# Tuning a nanobody against a DUF982 domain protein

The target is a DUF982 domain-containing protein from Mesorhizobium.

Target sequence: MSRSAKRKPVTLDEIEAGLDLIARLMEKFPREAELLTPHWRALVFQRDKRIEAATILAAAKERLTRSPDRTARQSS

Starting nanobody, numbered sequentially along the chain: DVQLVESGGGLVQPGGSLRLSCAASGFTSGILAMGWFRQAPGKEREFIGAIIMILGGTFYAVSVKGRFTISRDNSKNTLYLQMNSLRPEDTAVYYCAAERPLGSNRGNYRDYWGQGTLVTVSS

Structure prediction before any mutation:
Amino acid sequence: MSRSAKRKPVTLDEIEAGLDLIARLMEKFPREAELLTPHWRALVFQRDKRIEAATILAAAKERLTRSPDRTARQSS
Amino acid sequence: DVQLVESGGGLVQPGGSLRLSCAASGFTSGILAMGWFRQAPGKEREFIGAIIMILGGTFYAVSVKGRFTISRDNSKNTLYLQMNSLRPEDTAVYYCAAERPLGSNRGNYRDYWGQGTLVTVSS
């Protein structure tokens, strides 16, 4: 049985849709556009965090699954 | 599709308060934003305020900031508009709106509108 948090972690696709939404809202409501910048920055922060985590995990997996022949290719 | 039904409109005296509700049903899981608009006869539809679902941020038109508050109840898929310090110029049909993407493509989205609820503020 999974333990659910009150809020699920947002996905990268949802973050991108949110940024697209904020861009549309800024265009639709120029008088209020400055009020949207904190929401934009929050989404960018979440996007950057997701991308960094994925990059780190991929790099770590590469080190663990590296073929021994990568080292052999250097000696050959 | 998303279906939106507003309720809570009515007649109120100046300086009074009223709370509008917007019940969302159907395919609500993809809604990116919900908001409130109003339209007085012969005037353009006016933006009031909105909530951005992904992180819960709100923003309001200058004309209502400080008097109107948007909130939501996720367990009931309901958006609220608390209207305080009402004035005769707030008289309008109030509409709930929602925006949902159509698939994953950027710029491919759909707006949904309720039928509106009438608020009359009479002196």

All structures and binding effects described here come from computed models of the complex, not from measurements.

## The loops facing the target's charged helix

Step 1. What do the binder mutations p.Leu32Gln and p.Pro101Arg do to the starting design?

Prediction: The variant ranks higher and becomes the current lead. Binder Pro101 in CDR3 has no stable partner, whereas arginine forms a salt bridge with target Asp13 and rests against target Ala17. Binder Arg106 also gains contact with target Glu16. In CDR1, glutamine only grazes target Leu21, where leucine packs. The new charge pair is the likelier source of the gain, though the mutations are not tested separately.

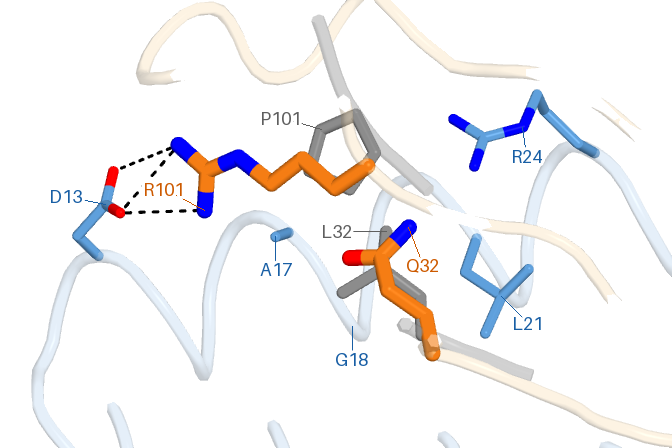
Mutations p.Leu32Gln and p.Pro101Arg near target Asp13, Ala17 and Leu21, with old side chains gray, new ones orange and target residues blue. Here and below, any dashes link polar atoms that lie close in one sampled model; the text goes by what most predictions agree on, which may be fewer bonds.

Step 2. How does the current lead respond to p.Leu55Trp, p.Glu99Trp and p.Arg106Tyr?

Prediction: Predicted affinity is far lower, and the binder cannot be placed reliably. In the current lead, binder Glu99 pairs with target Arg24, binder Arg106 pairs with target Asp20, and binder Leu55 lies against target Ala42 and Leu43. Trading those charges for aromatic rings while adding bulk plausibly spoils the fit.

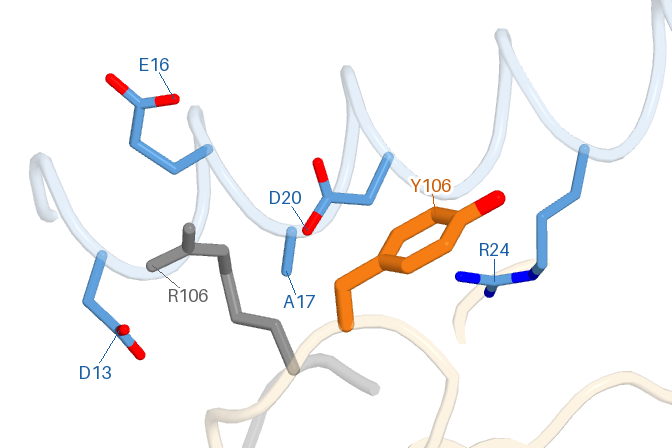
Mutation p.Arg106Tyr, overlaid on the earlier design's pose, near target Glu16, Ala17 and Asp20.

## CDR2 and the neighboring CDR1 positions

Step 3. What follows from p.Ile54His and p.Gly56Glu?

Prediction: The design ranks far lower, with no trustworthy model of the complex. Binder Ile54 nestles among target Val10, Glu14, Ile15 and Leu43, while binder Gly56 has no lasting contact. A polar histidine probably suits that mostly hydrophobic patch poorly, although the glutamate may also contribute.

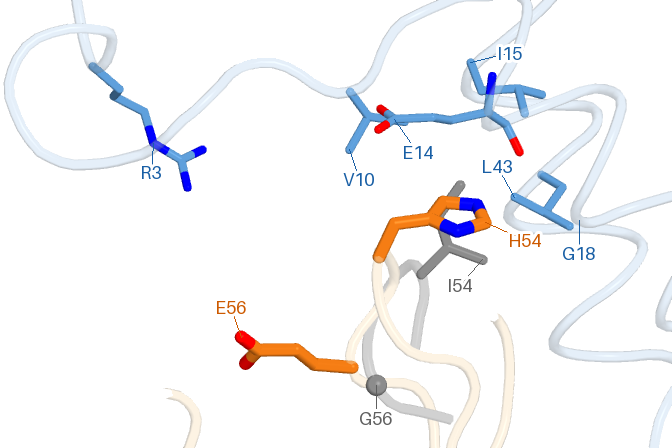
Mutations p.Ile54His and p.Gly56Glu near target Val10, Glu14, Ile15 and Leu43.

Step 4. Where does a variant with p.Met53Ile and p.Thr58Ala rank?

Prediction: It ranks lower than the current lead. Binder position 53 has no consistent target contact with either side chain. Binder Thr58 makes a backbone hydrogen bond to target His39, which alanine merely brushes, although binder Leu55 now leans on that histidine. Since alanine has the same backbone atoms, the lost bond may reflect a small shift of the loop.

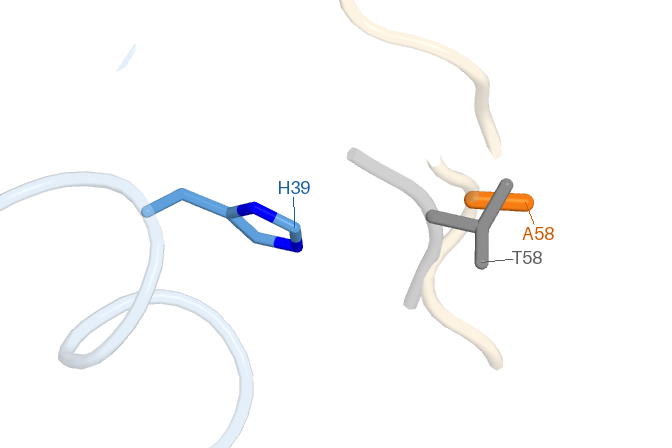
Mutation p.Thr58Ala beside target His39.

Step 5. What happens when p.Gln32Arg accompanies p.Thr58Ala?

Prediction: This pair gives far lower predicted affinity. Binder Arg32 replaces glutamine's glancing contacts with a salt bridge to target Glu14. Meanwhile, binder position 58 loses its hydrogen bond to target His39, and binder Leu55 exchanges target Ala42 for His39. The new charge pair may draw the binder out of its favored position; an added salt bridge does not guarantee a better interface.

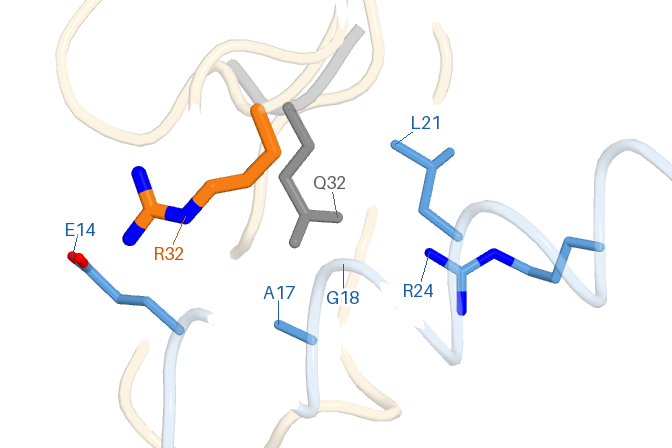
Mutation p.Gln32Arg near target Glu14, Ala17, Leu21 and Arg24.

Step 6. How do p.Ala33Leu and p.Gly57Ala affect the design?

Prediction: It ranks higher, and both mutations pass into the current lead. Binder Ala33 reaches only target Leu21, but leucine extends to target Leu25 as well. Binder Ala57 turns glycine's faint contact with target His39 into close packing. Both changes plausibly fill spare room with nonpolar atoms.

The surroundings adjust too. Binder Val62 gains a backbone hydrogen bond to target Glu32, and binder Leu55 moves from target Ala42 to His39. Binder Phe47 and Arg106 give up their packing against target Glu32 and Glu16, respectively.

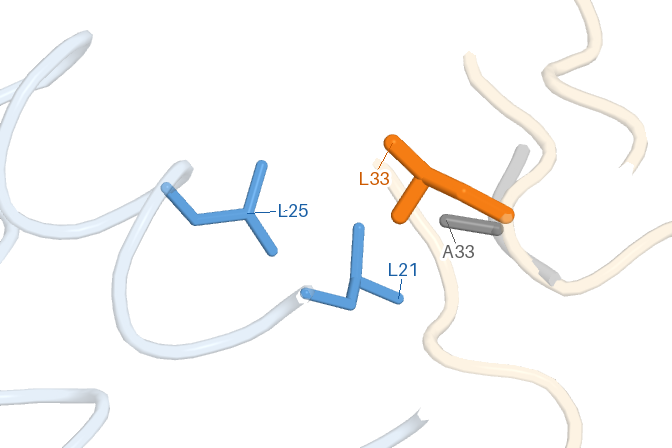
Mutation p.Ala33Leu beside target Leu21 and Leu25.

## The surface shared by CDR2 and CDR3

Step 7. What is the effect of p.Phe59Gln with p.Arg101Lys?

Prediction: The variant ranks far lower. Binder Phe59 covers target Leu25 and Leu36, whereas glutamine meets target Leu35 instead. Binder Lys101 stays against target Ala17 but lacks arginine's salt bridge to target Asp13. Contacts from binder Ile52, Ala57 and Val62 to target Leu25, His39 and Glu32, respectively, also disappear. Glutamine probably cannot replace the ring's broad nonpolar face, and lysine may lack arginine's reach.

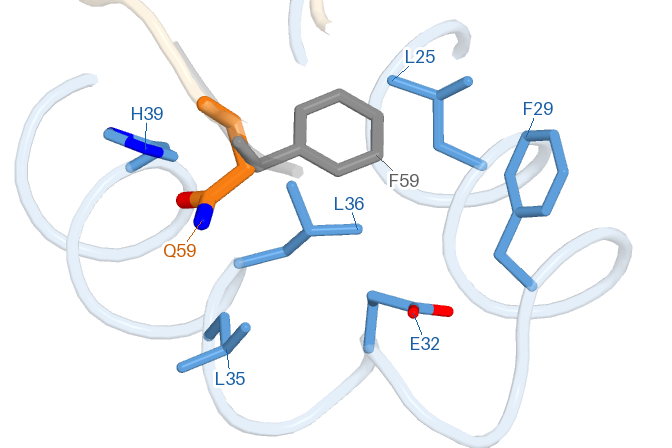
Mutation p.Phe59Gln near target Leu25, Leu35 and Leu36.

Step 8. How does the design fare with p.Leu55Ile and p.Tyr109Leu?

Prediction: Its predicted affinity is lower. Both binder positions keep their partners: target His39 and Leu43 for position 55, and target Arg24 for position 109. However, binder Ile54 loses target Val10 and Ile15, and binder Gln32 loses target Leu21, while binder Arg106 gains target Glu16 and Ala17. The altered side-chain shapes may tilt the binder away from the hydrophobic patch.

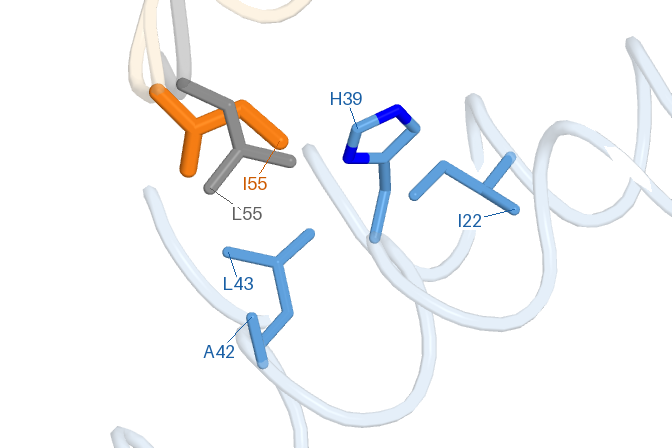
Mutation p.Leu55Ile near target His39, Ala42 and Leu43.

Step 9. What comes of combining p.Gln32Leu, p.Leu55Gly and p.Ala57Gly?

Prediction: The ranking is essentially unchanged, so the current lead stays. Binder Leu32 only skims target Leu21, where glutamine now packs. Binder Gly55 gives up target His39 and Leu43, binder Gly57 loosens from target His39, and binder Ile54 loses target Ile15. Binder Thr58, though, regains its backbone hydrogen bond to target His39, which may offset these losses. In this combination, the binder's Leu55 side chain appears dispensable.

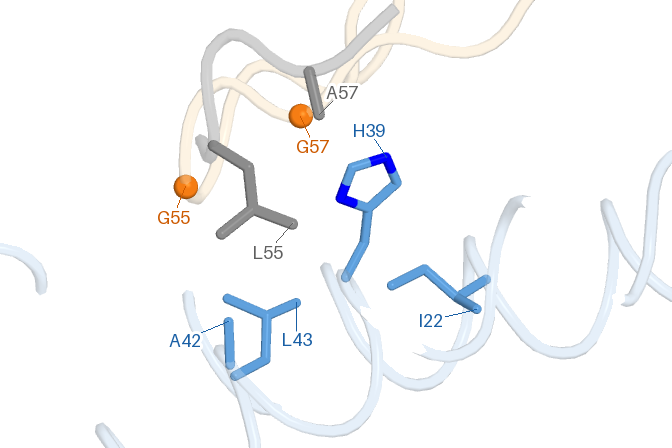
Mutations p.Leu55Gly and p.Ala57Gly near target His39 and Leu43.

Step 10. What do p.Glu99Tyr and p.Ser104Lys do in CDR3?

Prediction: They leave predicted affinity far lower. Binder Tyr99 lies against target Leu21, but glutamate's salt bridge to target Arg24 is gone. Binder Lys104 presses against target Asp13, which serine only grazes, without forming a salt bridge. Binder Ile52 also loses target Leu25. The new packing seems a poor exchange for the charge pair.

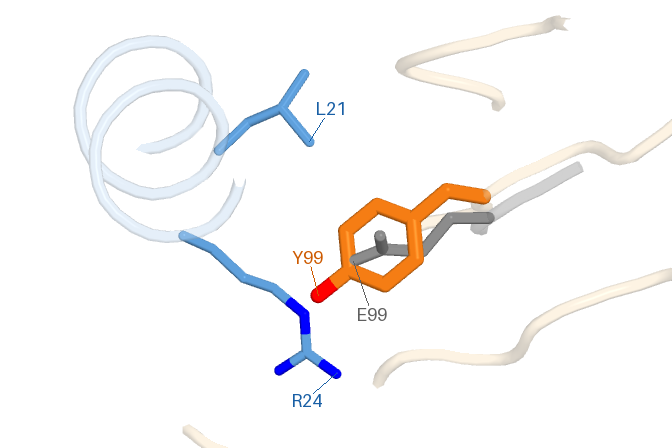
Mutation p.Glu99Tyr beside target Leu21 and Arg24.

Step 11. Where do p.Leu55Ser, p.Ala57Leu and p.Tyr109Leu place the design?

Prediction: It ranks far lower, and its binding geometry is uncertain. In the current lead, binder Leu55 and Ala57 both meet target His39, and binder Tyr109 lies along target Arg24. Because step 9 tolerates glycine at position 55, crowding at position 57 or loss of the tyrosine ring seems a likelier cause than the smaller serine.

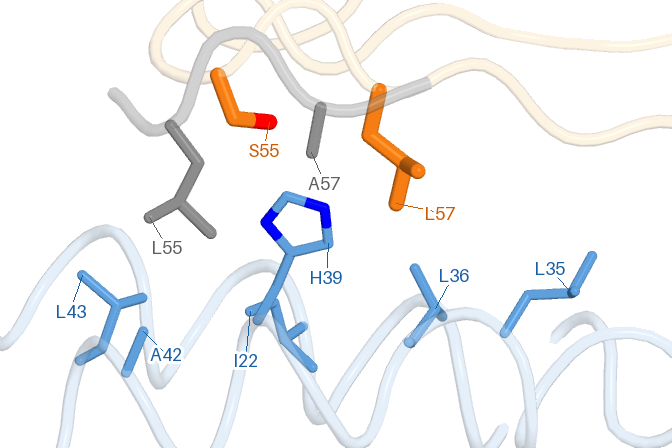
Mutations p.Leu55Ser and p.Ala57Leu near target Leu36, His39 and Leu43.

Step 12. How does a variant carrying p.Thr58Ala, p.Arg100Lys and p.Ser104Asp compare?

Prediction: It is about level with the current lead and is not carried forward. Before and after, binder position 58 brushes target His39, position 104 brushes target Asp13, and position 100 has no stable partner. Unlike in steps 4 and 5, binder Thr58 has no hydrogen bond to the target to lose, which may explain why alanine is tolerated here.

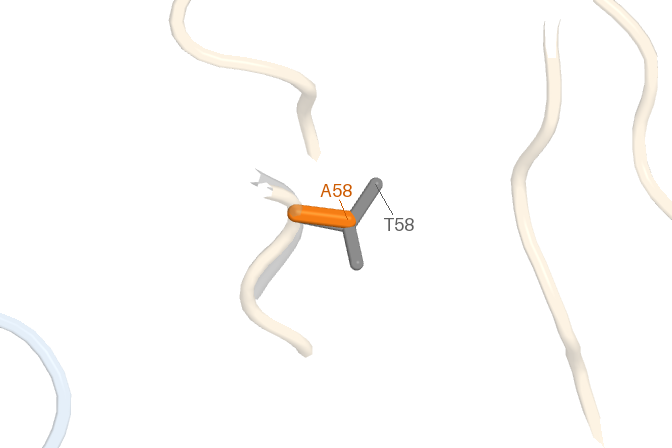
Mutation p.Thr58Ala, with no target residue near enough to draw.

## The hydrophobic center and its rim

Step 13. What results from p.Ile54Trp and p.Ala57Ser?

Prediction: Predicted affinity is far lower, and no dependable complex emerges. Tryptophan is hydrophobic but may be too large for the space that binder Ile54 fills between target Val10, Ile15 and Leu43. Serine also adds a polar group where binder Ala57 meets target His39, so either mutation could contribute.

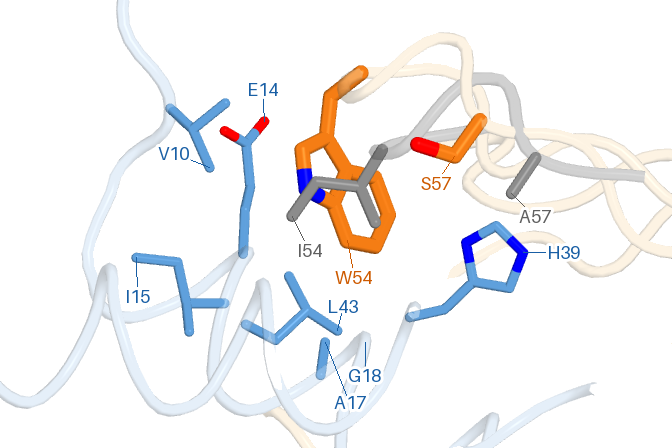
Mutations p.Ile54Trp and p.Ala57Ser near target Val10, Ile15, His39 and Leu43.

Step 14. How does the binder respond to p.Ile54Pro and p.Arg106His?

Prediction: It ranks far lower and finds no well-defined position on the target. Binder Arg106 has only slight contact with target Asp20 in the current lead, so suspicion falls mainly on position 54. Proline restricts the backbone and probably cannot match isoleucine's reach toward target Val10, Ile15 and Leu43.

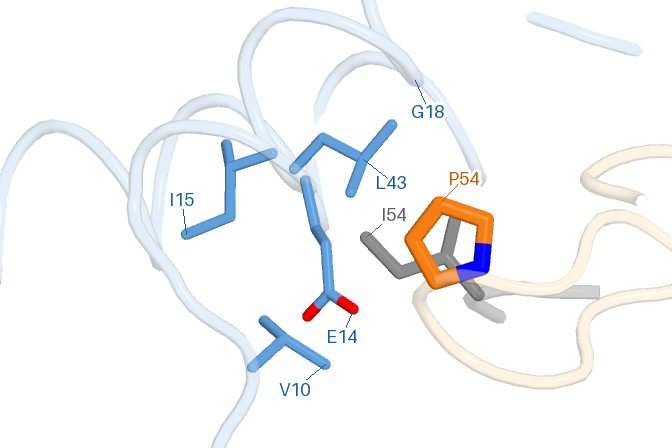
Mutation p.Ile54Pro near target Val10, Glu14, Ile15 and Leu43.

Step 15. What happens with p.Leu33Phe and p.Ile52Trp?

Prediction: The result is far lower predicted affinity, with a model too uncertain to show new contacts. Binder Leu33 and Ile52 both rest on target Leu25 in the current lead. Enlarging both into rigid aromatic side chains probably overfills that shared space.

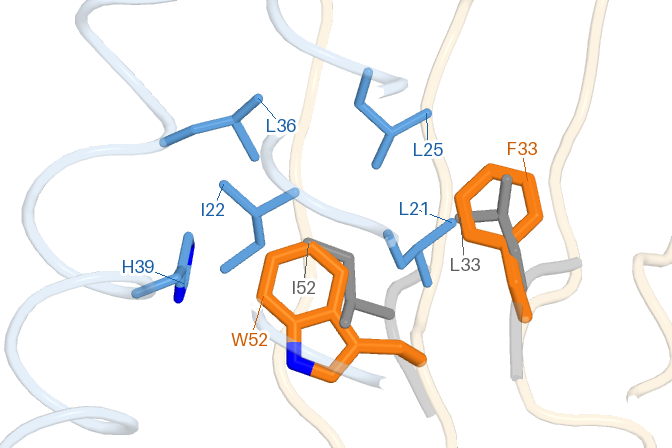
Mutations p.Ile52Trp and p.Leu33Phe near target Leu21, Ile22 and Leu25.

Step 16. How do p.Gln32Asn and p.Leu33Ala affect the ranking?

Prediction: The variant ranks lower. Binder Asn32 only skims target Leu21, where glutamine packs, and binder Ala33 keeps that leucine but falls short of target Leu25. Binder Val62 loses its hydrogen bond to target Glu32, although binder Phe47 and Arg106 recover some packing. This partly reverses step 6 and supports the inference that leucine's length is useful at position 33.

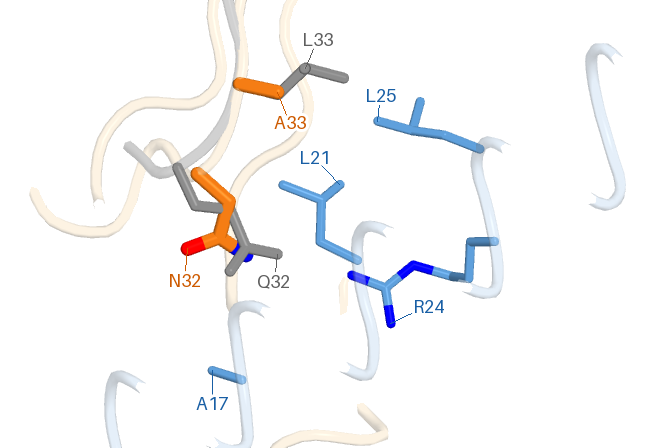
Mutations p.Gln32Asn and p.Leu33Ala near target Leu21, Arg24 and Leu25.

Step 17. What follows from p.Gly56Asp, p.Thr58Pro and p.Gly107Leu?

Prediction: Predicted affinity is higher, and the variant becomes the current lead. Binder Pro58 forms a backbone hydrogen bond with target His39, which threonine only brushes. Binder Val62 adds packing against target Glu32, as does binder Arg106 against target Glu16 and Ala17. Proline may hold CDR2 in a shape that favors the hydrogen bond. Binder positions 56 and 107 have no lasting target contact before or after, so contacts do not explain any part they play.

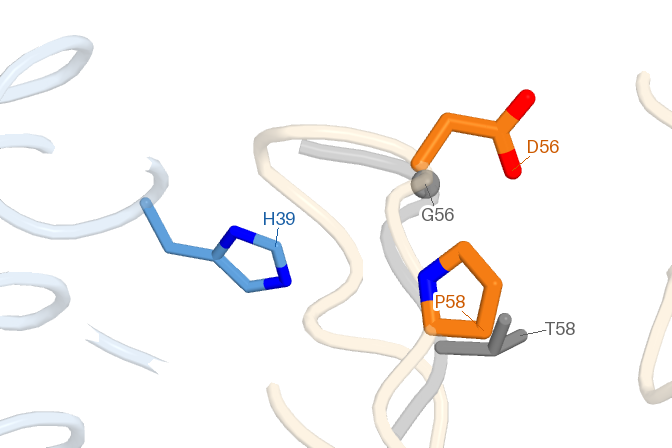
Mutations p.Thr58Pro and p.Gly56Asp, shown with target His39.

## The whole interface

The design from step 17 is the best overall and ranks far higher than the start. It carries p.Leu32Gln, p.Ala33Leu, p.Gly56Asp, p.Gly57Ala, p.Thr58Pro, p.Pro101Arg and p.Gly107Leu, and its interface is predicted with confidence.

Final sequence: DVQLVESGGGLVQPGGSLRLSCAASGFTSGIQLMGWFRQAPGKEREFIGAIIMILDAPFYAVSVKGRFTISRDNSKNTLYLQMNSLRPEDTAVYYCAAERRLGSNRLNYRDYWGQGTLVTVSS

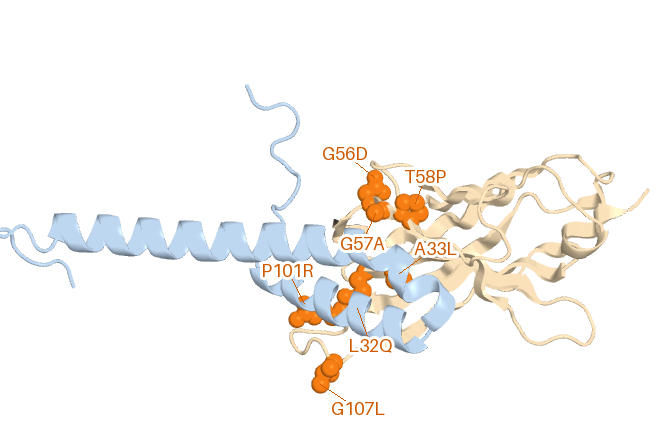
The final complex, with the target pale blue, the binder pale orange and side chains that differ from the start as orange spheres.

The predictions favor a hydrophobic center built largely from medium-sized aliphatic side chains. Binder Ile54 fits against target Val10, Ile15 and Leu43, while binder Leu33 and Ile52 together cover target Leu21, Ile22 and Leu25. The ring of binder Phe59 extends this surface to target Leu36. Beside target His39, the favored arrangement is a small binder Ala57 followed by Pro58 with its backbone hydrogen bond, and binder Val62 adds another such bond to target Glu32.

Along the charged helix, the models prefer complementary partners: binder Glu99 for target Arg24, with binder Tyr109 alongside, and binder Arg101 and Arg106 for target Asp13 and Asp20.

The predictions disfavor designs that replace binder Ile54 or Phe59, crowd positions 33 and 52 with aromatics, enlarge Ala57, swap Tyr109 for leucine, put arginine at position 32 or give up the CDR3 salt bridges. Because every step combines mutations, these preferences for individual positions remain inferences.